Scientist: The target is a Streptomyces NUDIX hydrolase, or possibly one domain of it: MSPALQRPVVCILAVRPHGAEGAKVLLQQRTKAKDDTPYNGYLELPQGKVNRNESLTQAAHRELAEETGLTIRRFLVGGEQTYRSVAETSVLATSQPFVCVSDPLQNHIGLCVVVEVSGNLLVTKEASGHRWYSPGELEAVIAMNRLFPLNVPMVRRFLDTSPETEDTWRS

The starting nanobody, numbered sequentially along its chain, is: QVQLVESGGGLVQAGGSLRLSCAASGIELYQSTTAWYRQDPGKQRALVARINVTFLVKYDDSVKGRFTISRDNAKNTVHLQMNSLKPEDTAVYYCNAKDLRTGVEYWGQGTQVTVSS

Predicted structure:
């Protein structure tokens, strides 16, 4: 029997500035009707599988719009340079995601991008409970075991990136 | 060709407020770590506040709760809101940006802040 393949999942760390705290990050609530029972009601980053006919950044645009109604204004991390094939119909894209997290138990490879966004949050069929979280609130969410496991290393890395050491995580 | 131009310095009485602004040209600040430094006579420049690409911030302990750094990526500016000013805050303040694509660091010309008692 062929083993199940891991599927790439784009995870979107949407940030915006907020006063003296600096940054807030968007989280949403996992739905009770469709999700794995152990994580029902957990908070998560907007995320979804990368489809057959799209690049990582195209998937990020689509998933963010589908789950939140927001538009990506800028990729702060994980943006791309696109190359078009002259002889073929494909579009080639390169990007350096913020972090890649493997979850072999759930057969996902999470690819995190960090984005600045515009527009207004909408309640969608895909997700609900959208809220902007400060760094202190994110620390609390992780400490209380309320964040979806795939996203814990992503949010942890965001929180642990010091302004004094910012340069090194990009090289 | 890259320029960082500070404005908003001046003389203010203790307890007052100032807002420093830094306008960048020739670089995109959304891809830069940006900061404000101060310099006292005869001393090295010291970090006051820094804001990274993802908007996380760090403050010198002496200014926490009084100063707020922010970056407006759309306007390509970085700001320092200075509240509850003390005479000890008197210094020349410099805008700083490090372009993370190239590693090149840029400085503004500085703006004088003077806080009278």
């Amino acid at each position: 029997m062929s083993p199940a393949l891991q599927r790439p999942v784009v995870c979107i760390l949407a940030v915006r500035p907020h006063g003296a705290e600096g940054a807030k990050v968007l989280l949403q609530q996992r739905t009770k009707a469709k999700d794995d029972t152990p994580y029902n009601g957990y908070l998560e980053l907007p995320q979804g599988k990368v489809n057959r006919n799209e690049s990582l950044t195209q998937a990020a645009h689509r998933e963010l719009a589908e789950e939140t109604g927001l538009t990506i204004r800028r990729f702060l991390v994980g943006g791309e340079q696109t190359y078009r094939s002259v002889a073929e119909t494909s579009v080639l894209a390169t990007s350096q995601p913020f972090v890649c997290v493997s979850d072999p138990l759930q057969n996902h490879i999470g690819l995190c991008v960090v984005v600045e966004v515009s527009g207004n949050l909408l309640v969608t069929k895909e997700a609900s409970g959208h809220r902007w979280y400060s760094p202190g609130e994110l620390e609390a969410v992780i400490a209380m075991n309320r964040l979806f496991p795939l996203n814990v290393p992503m949010v942890r890395r965001f929180l642990d990136t010091s302004p004094e050491t910012e340069d090194t995580w990009r090289s | 060709q890259v320029q960082l131009v500070e404005s908003g310095g001046g003389l203010v009485q203790a307890g007052g407020s100032l807002r420093l602004s830094c306008a960048a040209s020739g670089i995109e600040l959304y891809q830069s770590t940006t900061a404000w430094y101060r310099q006292d006579p005869g001393k090295q420049r010291a970090l006051v506040a820094r804001i990274n690409v993802t908007f996380l911030v760090k403050y010198d302990d002496s200014v926490k709760g009084r100063f707020t750094i922010s970056r407006d990526n759309a306007k390509n500016t970085v700001h320092l809101q200075m509240n509850s000013l003390k005479p000890e805050d008197t210094a020349v303040y410099y805008c700083n940006a490090k372009d993370l694509r190239t590693g090149v660091e840029y400085w503004g010309q500085g703006t004088q802040v003077t806080v009278s008692s």

Any effect on binding described here, like every structure, is computed rather than measured.

What does K98->L do in the binder's CDR3?

Colleague: It is predicted to be harmful. K98 has no stable target contact, whereas leucine rests against the target's R170. That new contact doesn't explain the loss.

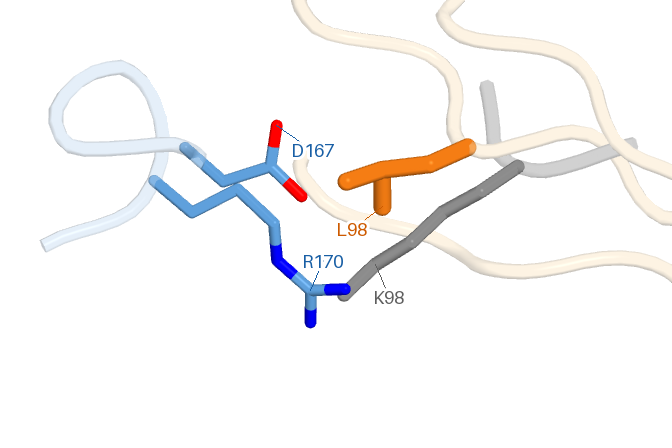
K98->L near target D167 and R170, with the old side chain gray, the new one orange and the target's residues blue. Only one of the repeated predictions is pictured each time, with dashes for its possible hydrogen bonds; only those that persist from model to model count as bonds in the text.

Scientist: How about Y30->I in CDR1 together with L56->S in CDR2?

Colleague: The modelled interface deteriorates sharply. In the parent, Y30 lies against the target's R74 and L76, and L56 against its F158. The variant cannot be placed reliably. Both swaps shrink side chains that cover target surface, so either could be responsible.

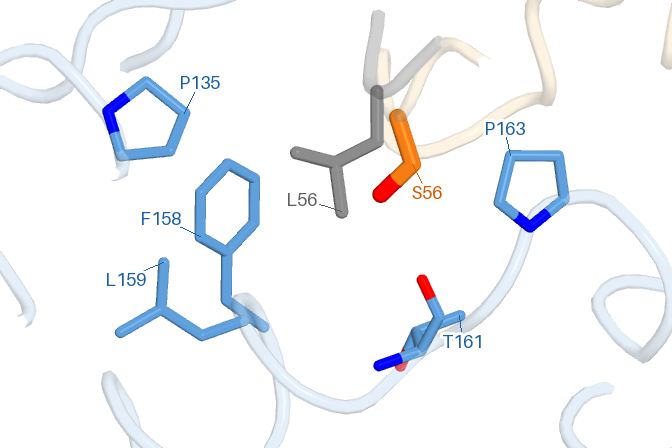
L56->S, overlaid on the parent's pose, near target P135, F158 and P163.

Scientist: And N52->V, in CDR2?

Colleague: A large predicted loss. Asparagine sits against the target's P163, and with valine the binding pose becomes uncertain. The site may need a small polar side chain that can form hydrogen bonds.

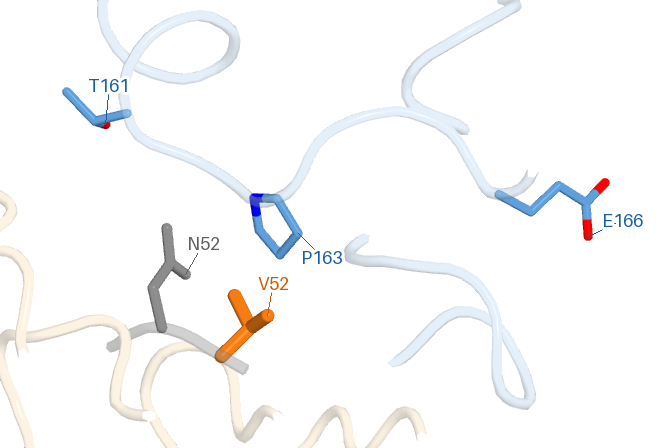
N52->V beside target T161, P163 and E166.

Scientist: What if N52->V comes with V57->K, also in CDR2?

Colleague: The pair is predicted to diminish binding greatly. The parent's N52 meets target P163 and its V57 meets target G22, but the variant has no dependable pose. Since N52->V does similar damage alone, this says little about lysine.

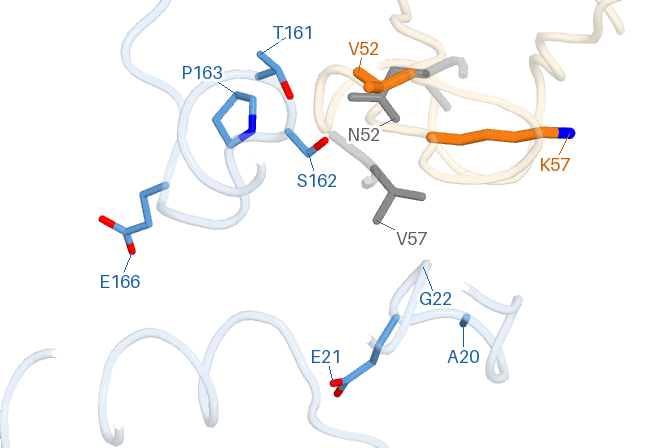
N52->V and V57->K near target G22, T161, P163 and E166.

Scientist: Next is T33->Y in CDR1 with F55->L in CDR2.

Colleague: The modelled interface deteriorates. T33 only grazes the target's P163 and D167. F55 spreads over target V15, R16, P17, A23, L76 and E116, with a backbone-to-backbone hydrogen bond to A23. Losing that ring could be costly, but the new pose is uncertain and the swaps can't be separated.

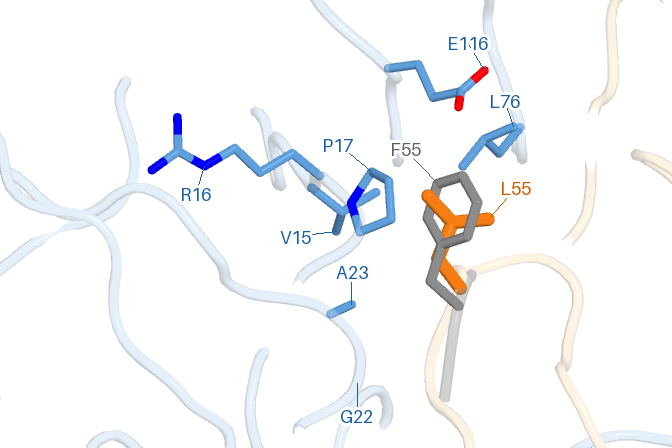
F55->L among target V15, P17, A23, L76 and E116.

Scientist: What happens with V53->R in CDR2?

Colleague: It is predicted to boost binding. Valine touches only the target's L76. Arginine keeps that contact, reaches target V77, and forms a salt bridge and a backbone hydrogen bond with target E166. Its long stem and charged tip seem to suit a spot where greasy and acidic residues meet. This variant becomes the parent.

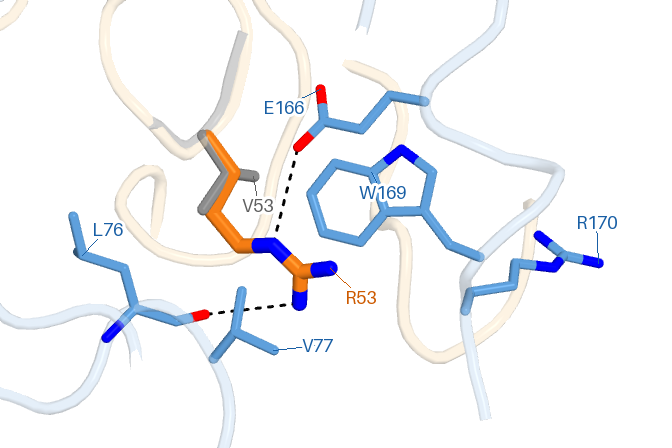
V53->R near target L76, V77 and E166.

Scientist: Then Y30->R together with V57->L?

Colleague: That is predicted to be very harmful. Y30 normally leans on target R74 and L76, while V57 just brushes target A20, G22 and P163. No trustworthy pose emerges. Arginine at 30 might repel the target's R74, but neither swap is isolated.

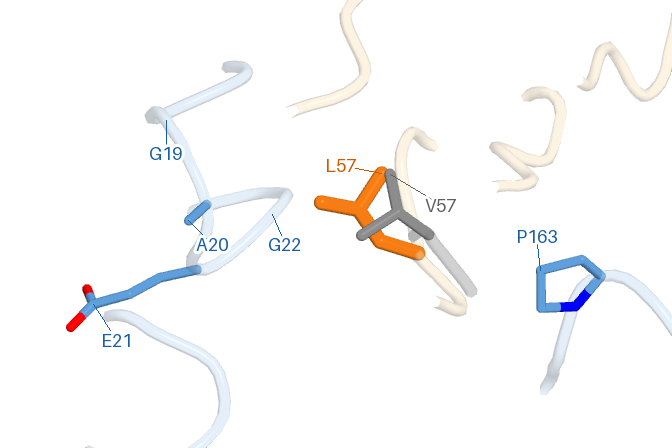
V57->L near target A20, G22 and P163.

Scientist: How does V57->Y fare?

Colleague: The predicted loss is large. Tyrosine settles against target G22, which valine only skims. Meanwhile the binder's R53 trades packing on target L76 for E166, and its K98 comes near the like-charged target R170. The bulky ring may nudge the binder into a poorer fit.

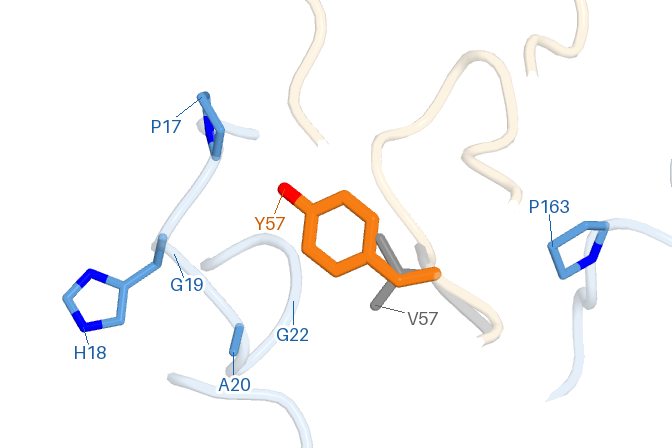
V57->Y near target P17, A20, G22 and P163.

Scientist: And L100->W in CDR3?

Colleague: It is predicted to diminish binding. Leucine rests on target E166. Tryptophan instead lies against target R170, adding a backbone hydrogen bond, and the binder's R53 again shifts from target L76 to E166. The new contacts apparently don't make up for the old.

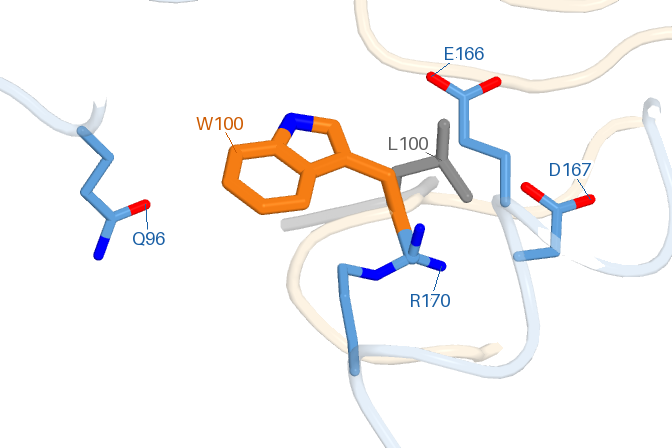
L100->W near target E166, D167 and R170.

Scientist: What about T54->F in CDR2?

Colleague: The modelled interface improves. Threonine touches target V114 and F158. Phenylalanine keeps both and extends to target L76, V77, F98 and T161, probably filling a hydrophobic pocket that threonine leaves partly empty. The binder's L56 also gains target A23 and P163, though R53 loses its packing against target L76. F54 joins R53 in the new parent.

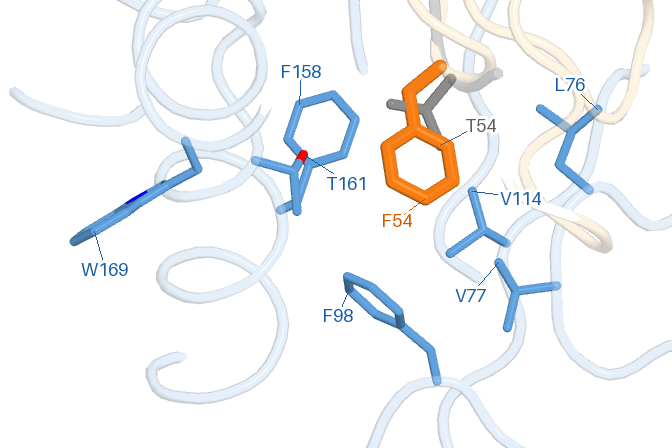
T54->F among target L76, V77, F98, V114, F158 and T161.

Scientist: What does F55->L do by itself on that parent?

Colleague: It is predicted to be severely harmful. Leucine retains target V15, P17 and A23, including the backbone hydrogen bond, and adds R16. However, it loses target E116, and the binder's L56 slips off target A23. The broad, flat ring likely fills this site and supports the loop better.

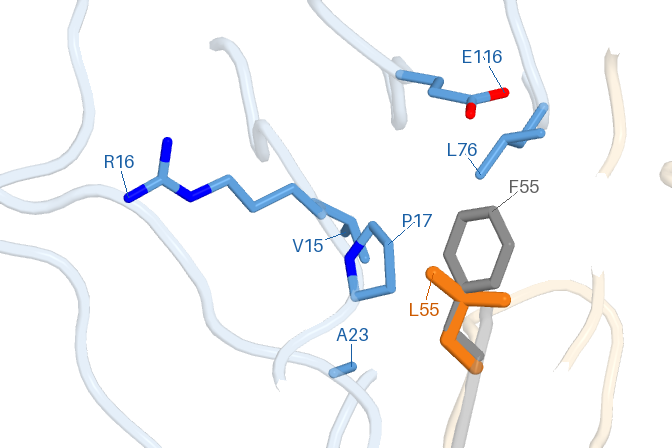
F55->L near target V15, R16, P17, A23 and E116.

Scientist: And next door, L56->F?

Colleague: That is predicted to be harmless, with no real gain. Both side chains cover target F158 and P163, and phenylalanine exchanges target A23 for P135. Either hydrophobic shape seems acceptable, and the parent keeps leucine.

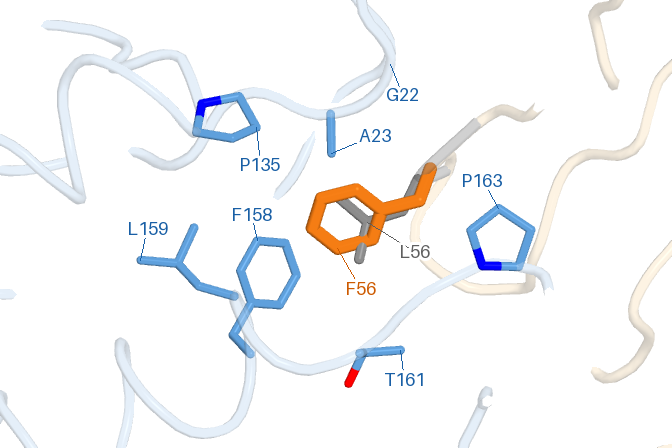
L56->F near target A23, P135, F158 and P163.

Scientist: Does V57->H change anything?

Colleague: The modelled interface holds about level. Histidine stays against target G22 and hydrogen-bonds to its backbone. The binder's R50 gains a salt bridge with target E164, and R53 bonds to the backbone of target L76, but N52 loses its bond to the backbone of target T161. These changes may cancel, and valine stays.

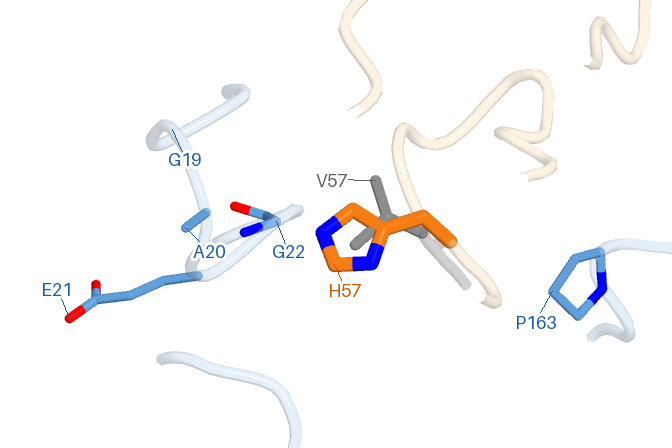
V57->H near target A20, E21 and G22.

Scientist: How about Y59->W in CDR2?

Colleague: A predicted loss. Tyrosine lightly touches target A20, while tryptophan finds no lasting contact. The binder's R50, N52 and R53 gain polar links to target E164, E166 and L76, respectively. Yet N52 loses its bond to target T161, and L56 leaves target P163. The damage may therefore be indirect.

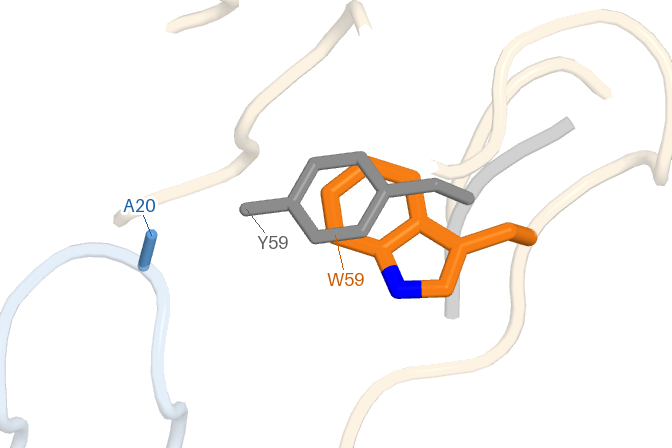
Y59->W beside target A20.

Scientist: What comes of N52->K?

Colleague: The modelled interface deteriorates badly. Lysine preserves asparagine's hydrogen bond to the backbone of target T161 but loses target P163. The pose shifts, taking the binder's R50 and L56 off P163 and its F54 off T161. Considering valine too, the site seems to need both compactness and polarity.

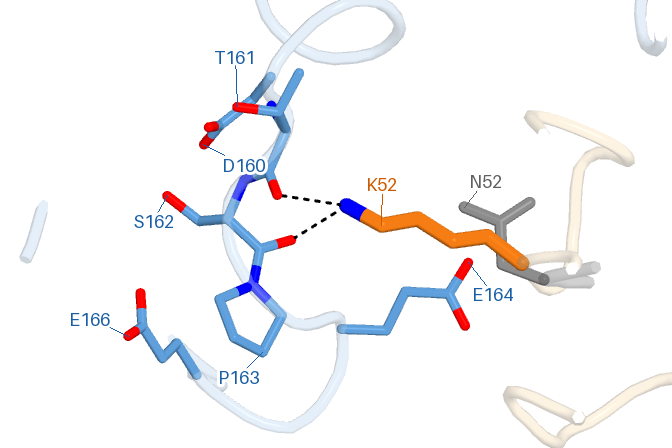
N52->K near target T161, P163, E164 and E166.

Scientist: And R53->F?

Colleague: It is predicted to be harmful. In this parent, arginine only brushes target L76 and V77. Phenylalanine contacts target W169, but the binder's T33 loses a hydrogen bond to target E166, and F55 loses target V15. A positive charge may suit the surroundings of E166 better than a ring does.

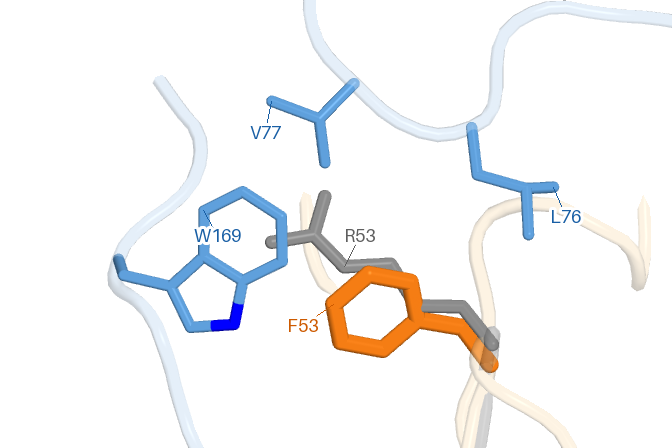
R53->F near target L76, V77 and W169.

Scientist: What about F54->M combined with F55->H?

Colleague: Together they are predicted to diminish binding. Methionine keeps the pocket contacts except target L76. Histidine keeps target P17 and A23 but loses V15, E116 and the backbone hydrogen bond. The binder's R53 gains a bond to the backbone of target L76, while T33 loses target E166 and L56 loses target A23 and P163. The loop looks less well seated, though either swap could be the cause.

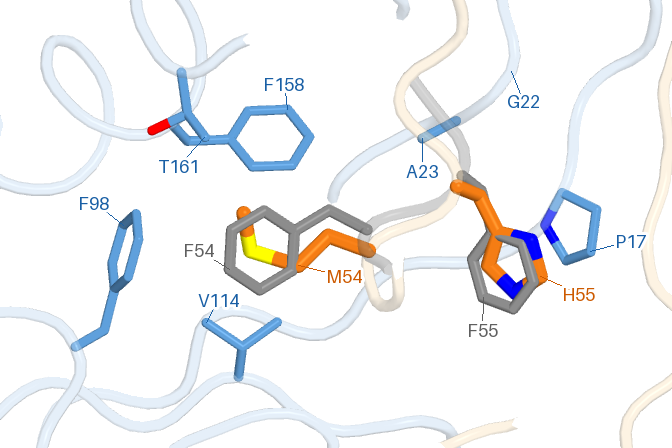
F54->M and F55->H near target P17, A23, F98, V114 and F158.

Scientist: And V57->L with K98->R?

Colleague: A predicted gain, and both swaps are kept. Leucine touches target G22, as valine does. K98 sits near the like-charged target R170, whereas arginine has no persistent target contact. The binder's F55 loses target V15. Less repulsion might help, but the contacts don't clearly explain the gain, and neither swap can take the credit alone.

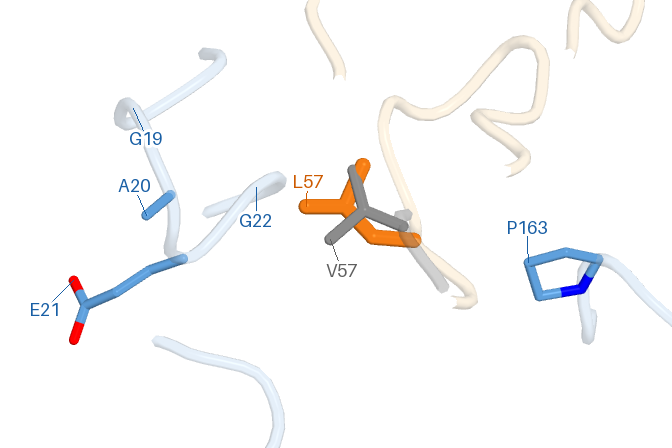
V57->L near target A20, G22 and P163.

Scientist: Which design is best overall?

Colleague: That last variant, carrying V53->R, T54->F, V57->L and K98->R. It shows a large predicted gain over the start, with moderate confidence in its modelled interface.

Its sequence is: QVQLVESGGGLVQAGGSLRLSCAASGIELYQSTTAWYRQDPGKQRALVARINRFFLLKYDDSVKGRFTISRDNAKNTVHLQMNSLKPEDTAVYYCNARDLRTGVEYWGQGTQVTVSS

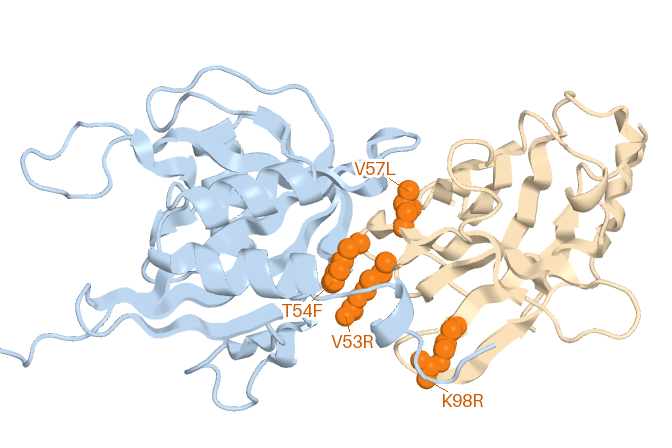
The whole final complex, with the target pale blue, the binder pale orange and side chains that differ from the start as orange spheres.

Scientist: So what does this target want from a binder?

Colleague: The predictions favor a hydrophobic CDR2 core with polar support. At binder position 54, they favor phenylalanine in the pocket formed by target L76, V77, F98, V114, F158 and T161. Position 55 also prefers phenylalanine, against target P17 and E116, with its backbone bonded to A23. Position 56 accepts leucine or phenylalanine over target F158 and P163.

Around target E166, they favor asparagine at binder position 52 and arginine at 53, supported by T33 and L100. The binder's K58 pairs with target E164, and its framework N73 bonds to target E116. Binder Y30, against target R74, looks worth keeping, although it is only ever changed alongside another residue. Leucine at 57 and arginine at 98 are favored as a pair.

In the binder, the predictions argue against valine or lysine at 52, phenylalanine at 53, leucine at 55 or 98, tyrosine at 57, and tryptophan at 59 or 100. Added bulk is predicted to help in the hydrophobic pocket, while larger rings at the edges tend to bring a predicted loss.